# Reshaping a helical minibinder against FliS

The binder covers a largely helical surface of the flagellar protein FliS from Chrysiogenaceae, where leucine, valine, methionine and aromatic side chains lie among charged and polar ones. The starting design is a 68-residue minibinder that lays two helices across this patch.

Target sequence: MSARDPYSAYKQNEIQGASQGKLIILMYDGAIRFLKQACVYIEKKDINGAHENIMRAENILAELMNTLNMDAGEVADNLLRLYEFMLWHLIQANKDKDQQKVEEVISMLADLRGAWNQIVHGQAGELSKPEKSDKTTRADAPDAGEGGHKKLNISL

Starting binder: SNEEEIEIIIEPLIILIVVLERILRRFENRLESDDDDDDENERIREAIDIIEEFIESLKKILEILRSQ

Computed backbone of the complex, before any changes:
């Protein structure tokens, strides 16, 4: 059957945008996993294992940066500079096998991952939550709810 | 099409600003509580500068969008 329906094309674009948001989150998760493995290798004094896992995370950062290079805007430029800092920080960590620098990059990636995850889920389901439970003081945040809006277009 | 609502663009900006401010505070605390050497402090200051500029850029965009 044909899929020339305008609705189908429109929904395809929305699905594609959500898929790109998930891809970015998966790349963050991959980098974090490699860096956590590198920390284990550093503790065991396995220089080759640490090097290989840090390099894999560096490659993921480089891939993230290449995605931004195509359409530089001020926000993309700032994000690029932040990725460049992380990359340079890992290069120094790899030279010195400095676990603290690796953990700092892990923390930055985890925080940014949380932001992307909120953006993706918030745009999918906005009306979700009870009215205003705002005062989430204790950081034991439960389920970062799901937004319920559609809109997406994750490119930047 | 071009039905992008200003609210659609504003929400991601706010989320990113909040997260960047958290990262910024972590680096500021690191700089204040650490007696580290000069090279490490310089690197931490570079991160702080990058993050502050990022936050400022987002806030300027947010301010422009809210004035529309």
């Amino acid at each position: 059957m044909s899929a020339r329906d305008p609705y189908s094309a429109y929904k395809q674009n929305e699905i594609q945008g959500a898929s790109q948001g998930k891809l970015i989150i998966l790349m963050y998760d991959g980098a974090i996993r490699f860096l956590k493995q590198a920390c284990v290798y550093i503790e065991k004094k396995d220089i080759n294992g640490a090097h290989e896992n840090i390099m894999r995370a560096e490659n993921i950062l480089a891939e993230l940066m290449n995605t931004l290079n195509m359409d530089a805007g001020e926000v993309a430029d700032n994000l690029l500079r932040l990725y460049e800092f992380m990359l340079w920080h890992l290069i120094q960590a790899n030279k010195d096998k400095d676990q603290q620098k690796v953990e700092e990059v892990i923390s930055m990636l985890a925080d940014l991952r949380g932001a992307w995850n909120q953006i993706v889920h918030g745009q999918a389901g906005e009306l979700s939550k009870p009215e205003k439970s705002d005062k989430t003081t204790r950081a034991d945040a439960p389920d970062a709810g799901e937004g319920g809006h559609k809109k997406l277009n994750i490119s930047l | 099409s071009n039905e992008e609502e200003i609210e659609i663009i504003i929400e991601p900006l706010i989320i990113l600003i909040v997260v960047l401010e958290r990262i910024l505070r972590r680096f500021e605390n690191r700089l204040e509580s650490d007696d580290d050497d000069d090279d490490e402090n310089e690197r931490i200051r570079e991160a702080i500068d990058i993050i502050e500029e990022f936050i400022e850029s987002l806030k300027k965009i947010l301010e422009i969008l809210r004035s529309q």

All structures and outcomes here are computed rather than measured, with each effect judged at the interface of a predicted complex. Each candidate is compared with the parent, the best design up to that point. Replacements are always in the binder, and the residues they contact belong to FliS.

## I8E

Binder I8, in the first helix, only grazes FliS Q123. What happens when it becomes glutamate?

Result: The modelled interface deteriorates sharply, and the parent stays. E8 finds no steady partner, the binder shifts, and its L16 loses contact with FliS W116. The slight original contact does not explain so large an effect.

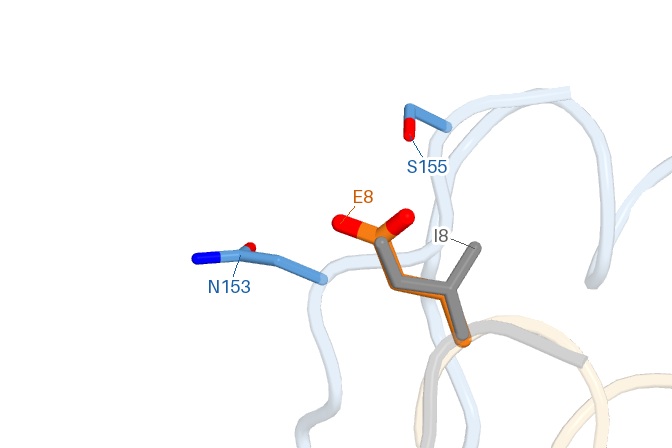
I8E near FliS N153 and S155, with the parent laid onto the new pose, the old side chain gray, the new one orange and target residues blue. Only one of the repeated predictions is pictured each time, with dashes for its possible hydrogen bonds; the text counts only contacts that most of the models share.

## A47D + S57F

In the second helix, A47 rests against FliS F85, while S57 hydrogen-bonds to E74 and N78. How do aspartate and phenylalanine fare in their places?

Result: The pair is predicted to be strongly deleterious and is dropped. No reliable binding arrangement emerges. A carboxylate against an aromatic ring and a bulky ring in place of a hydrogen-bonding hydroxyl are both plausible causes.

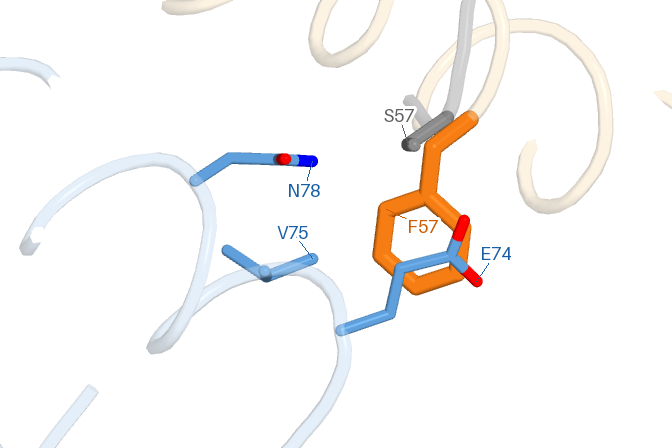
S57F laid onto the parent's pose, beside FliS E74, V75 and N78.

## V19R + E40W

Binder V19 touches FliS D111 and A115, and binder E40 forms a salt bridge with K101. What if they become arginine and tryptophan?

Result: Predicted affinity is far lower, so the parent stands. The candidate cannot be placed with confidence. Arginine may crowd the target helix, or the loss of the acid facing K101 may be costly.

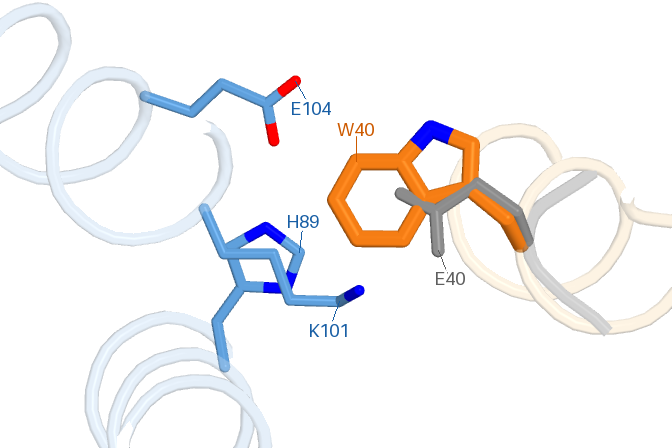
E40W laid onto the parent's pose, near FliS H89, K101 and E104.

## R30L

Binder R30 lies against FliS E104 and forms a salt bridge with it. What does leucine do here?

Result: This single replacement is expected to hurt greatly and is discarded. The binder's placement becomes uncertain. Leucine offers hydrocarbon but no charge, which suggests that pairing with E104 helps anchor this end of the first helix.

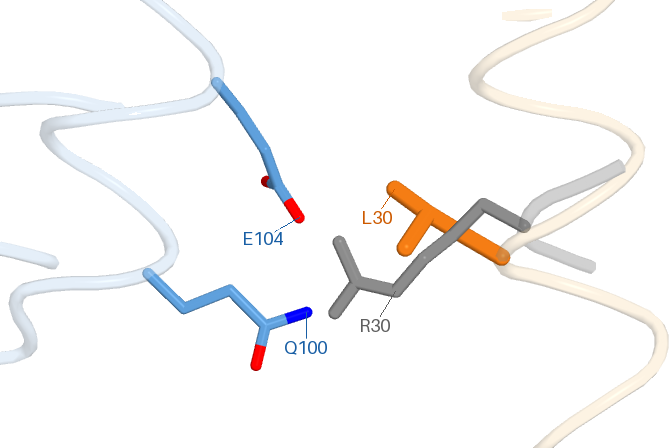
R30L with FliS Q100 and E104.

## V19A + E46R

V19 sits against FliS D111 and A115, whereas E46, in the binder's second helix, has no consistent partner. What follows from alanine and arginine at these positions?

Result: The modelled interface improves, and this candidate becomes the parent. A19 touches only D111, and R46 makes no steady contact. The binder shifts, with L16 leaving FliS W116 and L58 leaving V75. A smaller residue at 19 may let the helix settle better, though the charge reversal at 46 could also contribute.

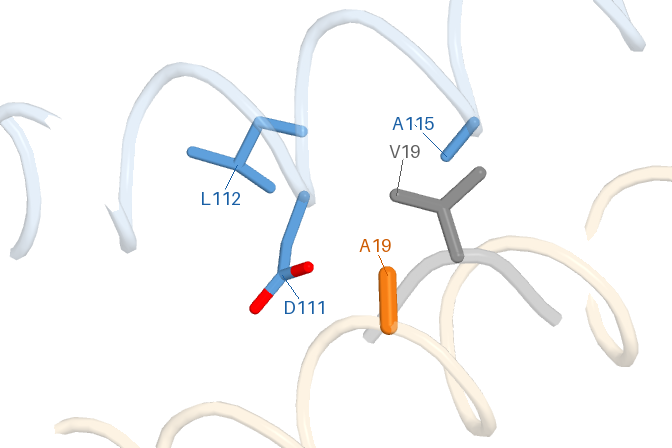
V19A with FliS D111, L112 and A115.

## N2R + R30K

Binder N2 has no steady contact, while R30 pairs with FliS E104 close to the positively charged K101. How does the design respond to arginine at 2 and lysine at 30?

Result: Predicted affinity is lower, and neither replacement is kept. K30 preserves the salt bridge, but the pose moves, bringing binder E40 near the like-charged E104 while binder R43 gains a hydrogen bond to Q92. Arginine's reach may suit position 30 better, although an effect of N2R cannot be excluded.

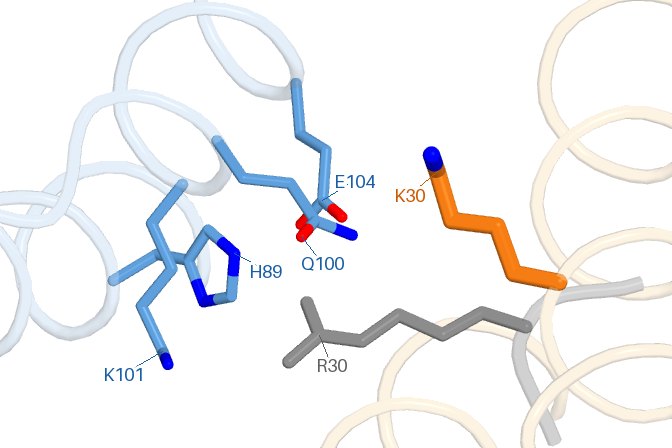
R30K with FliS H89, Q100, K101 and E104.

## I15A + I23V

Along the first helix, I15 meets FliS A115, Q118 and I119, and I23 meets M108, D111 and L112. What comes of shortening both?

Result: The combination is expected to hurt badly and is set aside. No dependable pose is found. The smaller side chains probably leave gaps in the hydrophobic packing, but their separate costs are unknown.

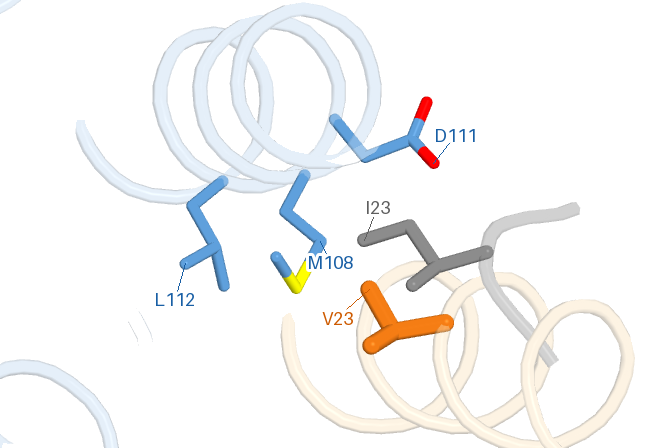
I23V with FliS M108, D111 and L112.

## L16K

In the parent, L16 only brushes FliS L112 and A115. What is the effect of lysine there?

Result: The replacement is predicted to be highly deleterious and is rejected. The complex can no longer be modelled confidently. Although leucine's contacts are light, its surroundings are nonpolar, and burying a charge there is probably expensive.

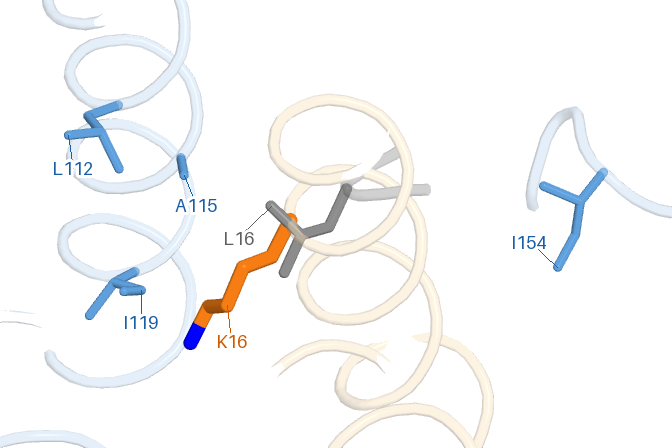
L16K with FliS L112, A115, I119 and I154.

## P12A

P12 lies within the binder's first helix and leans on FliS I119. What changes with alanine?

Result: Predicted affinity is higher, and P12A is carried forward. A12 still touches I119, and in the adjusted pose binder L58 regains FliS V75. Alanine restores the backbone hydrogen-bond donor that proline lacks, so a more regular helix is a likely reason.

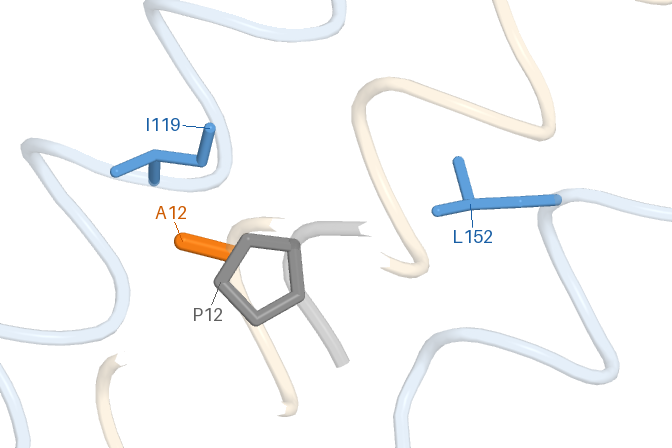
P12A with FliS I119 and L152.

## R43Q + E53R

On the second helix, R43 rests on FliS W88 near the like-charged K101, and E53 forms a salt bridge with R81. How do glutamine at 43 and arginine at 53 compare?

Result: The modelled interface deteriorates, and the parent is retained. In a shifted pose, Q43 just reaches F85 and R53 just reaches N78. Losing the salt bridge and the tryptophan contact probably outweighs any relief of repulsion near K101.

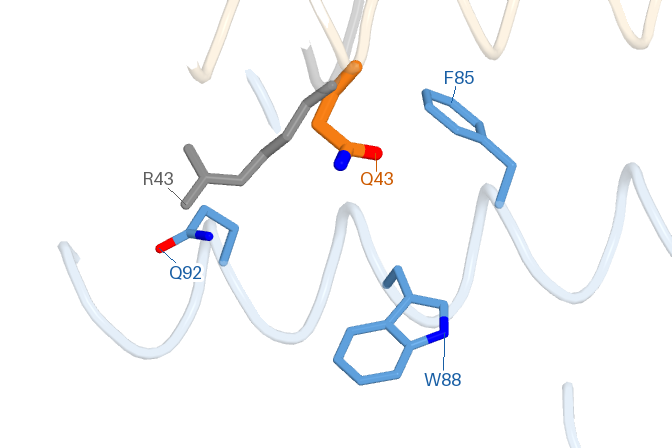
R43Q with FliS F85, W88 and Q92.

## I9R + A12R

Binder I9 has no stable contact, and A12, a helical turn away, touches FliS I119. What if both become arginine?

Result: The pair is predicted to be beneficial and gives the new parent. R9 lies against FliS Y10 and L156. R12 contacts I119 and L156, forms a salt bridge with E126 and hydrogen-bonds to the S155 backbone. As the pose shifts, binder L16 reaches L156 and S57 hydrogen-bonds to E74 and N78, while R30 loses its packing against E104. Arginine seems suited to this edge because its stem can cover nonpolar groups while its tip reaches polar ones.

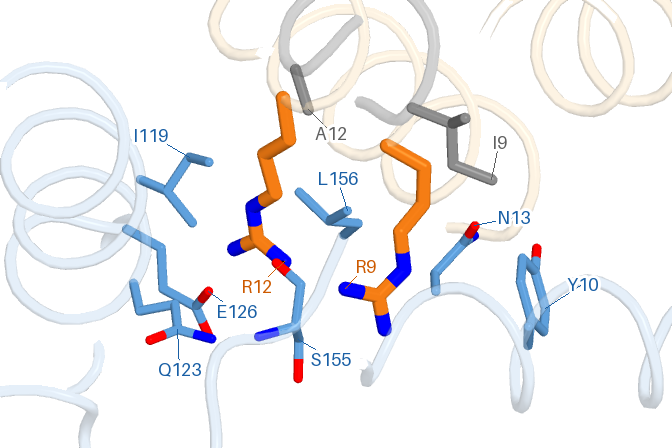
I9R and A12R with FliS Y10, I119, E126, S155 and L156.

## R12F

Binder R12 now engages FliS I119, E126, S155 and L156. How does an aromatic ring fare in its place?

Result: The replacement is expected to hurt, so arginine stays. F12 contacts FliS P6, Y7, A115, W116 and I119, but the pose moves, separating binder R9 from L156, I15 from I119 and L16 from W116. The new packing apparently cannot repay these losses and the missing polar bonds.

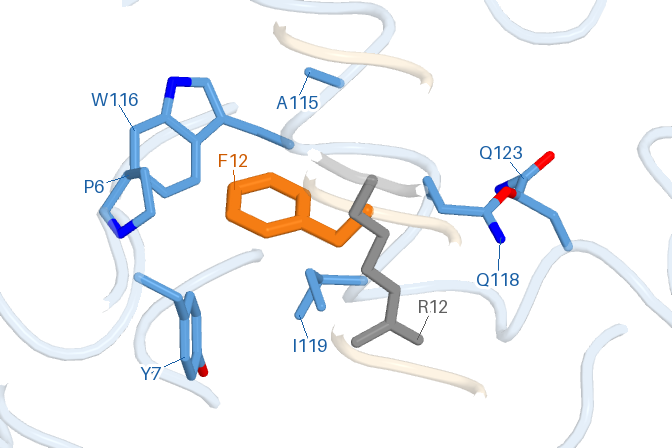
R12F with FliS P6, Y7, A115, W116 and I119.

## L13M + S57D

Binder L13 lacks a steady partner, while S57 hydrogen-bonds to FliS E74 and N78. What do methionine and aspartate bring?

Result: The pair is predicted to be neutral, and the parent remains. D57 keeps the bond to N78 but puts negative charge beside E74. Binder R9, R12 and L16 all slip off FliS L156, while R30 packs against E104 again. The contacts do not readily explain the even outcome.

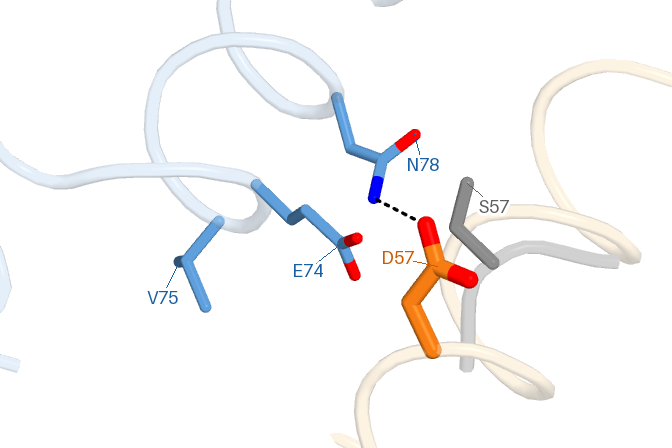
S57D with FliS E74, V75 and N78.

## R9I + Q68Y

R9 touches FliS Y10 and L156, and Q68, at the binder's C-terminus, has no regular contact. What happens with isoleucine back at 9 and tyrosine at 68?

Result: Predicted affinity is much lower, and the candidate is dropped. Neither new residue holds a target contact, and binder L16 loses L156. Disengagement at position 9 is a plausible cause, though the tyrosine may share responsibility.

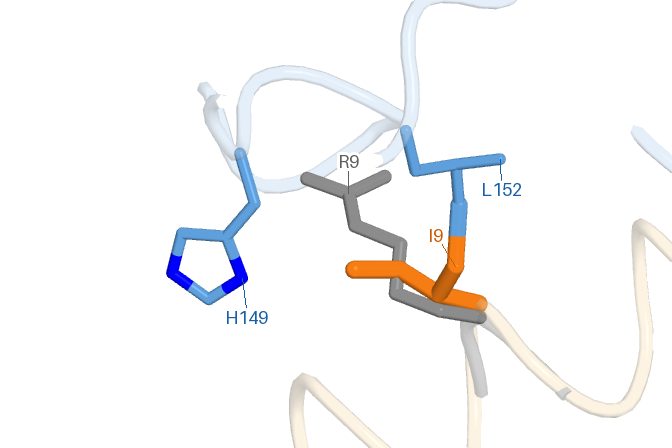
R9I near FliS H149 and L152, with the parent laid onto the new pose.

## R9I + L16I

Binder R9 contacts FliS Y10 and L156, and binder L16 contacts W116 and L156. What if both are isoleucine?

Result: The modelled interface deteriorates, so both parent residues stay. In the shifted pose, I9 retains only Y10, and I16 touches W116 and I119. Both candidates carrying R9I fall behind, which points to a preference for arginine, although neither isolates it.

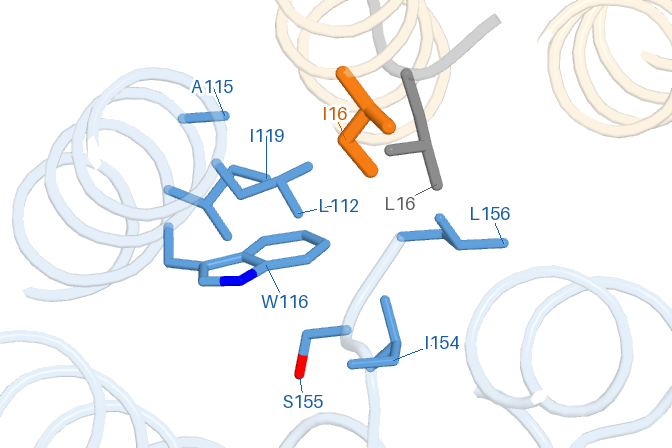
L16I with FliS L112, A115, W116, I119 and L156.

## E4D + E5Q

Near the binder's N-terminus, E4 makes no steady contact and E5 rests on FliS Y10. What is the effect of aspartate and glutamine?

Result: Predicted affinity is essentially unchanged, and the pair is not adopted. D4 remains unengaged, while Q5 leaves Y10 and skims E126. These positions appear peripheral enough to accept conservative replacements.

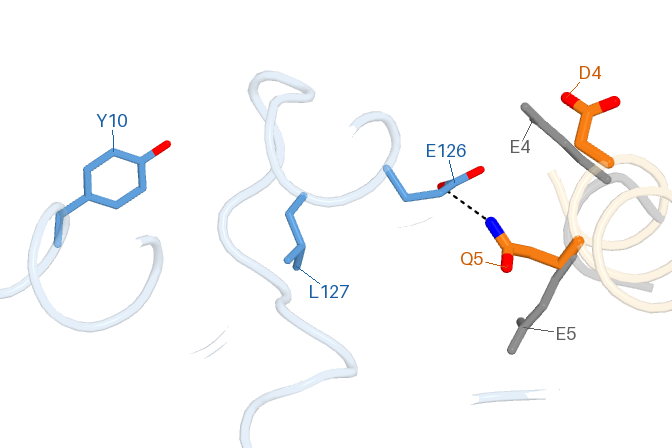
E4D and E5Q with FliS Y10, E126 and L127.

## K60H

K60, in the second helix, has no lasting contact with FliS. What does histidine do there?

Result: The replacement is predicted to be neutral and is not kept. H60 also lacks a partner, which probably explains the tolerance, even though a shift in pose takes binder R9 off L156 and L58 off V75.

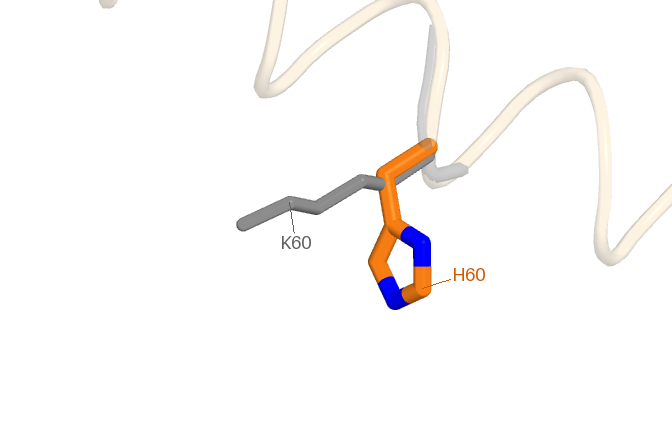
K60H with the parent laid onto the new pose and no target residue close enough to draw.

## The resulting design

The best design carries I9R + P12R + V19A + E46R, with position 12 reached by way of alanine. Its modelled interface is confident and far better than that of the starting binder.

Final binder: SNEEEIEIRIERLIILIVALERILRRFENRLESDDDDDDENERIRRAIDIIEEFIESLKKILEILRSQ

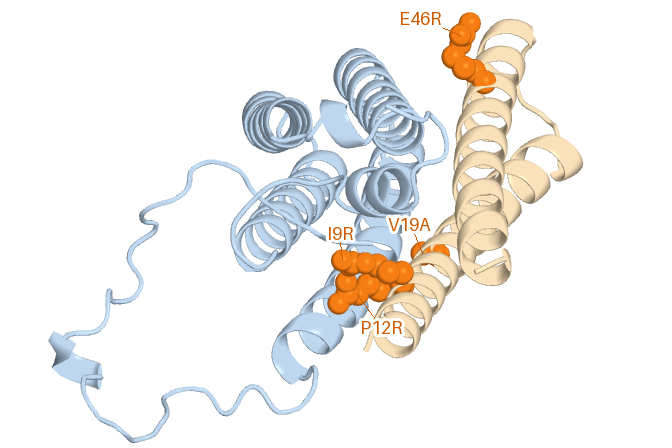
The whole final complex, with FliS pale blue, the binder pale orange and side chains that differ from the start as orange spheres.

## What does FliS want from a binder?

The predictions favor a nonpolar center. Binder I15, L16, I23 and F27 cover the FliS helix from M108 to I119, while A47, I50, F54 and L58 cover the stretch from V75 to F85. Alanine at 19 appears to suit the close approach to D111.

Around that center, they favor complementary polar groups: binder R22 and R26 against D111, R30 against E104, E40 against K101, E53 against R81, and a small hydrogen-bonding residue at 57 beside N78. Arginines at 9 and 12 extend the interface to FliS Y10, E126 and the C-terminal tail, although packing on L156 can be lost without a predicted penalty.

The predictions argue against glutamate at 8, lysine at 16, proline or phenylalanine at 12, and leucine in place of the charged R30. With less certainty, because the replacements come in pairs, they also discourage shrinking I15 and I23, removing the acids at 40 and 53, putting charge at 47, and adding bulk at 19 or 57.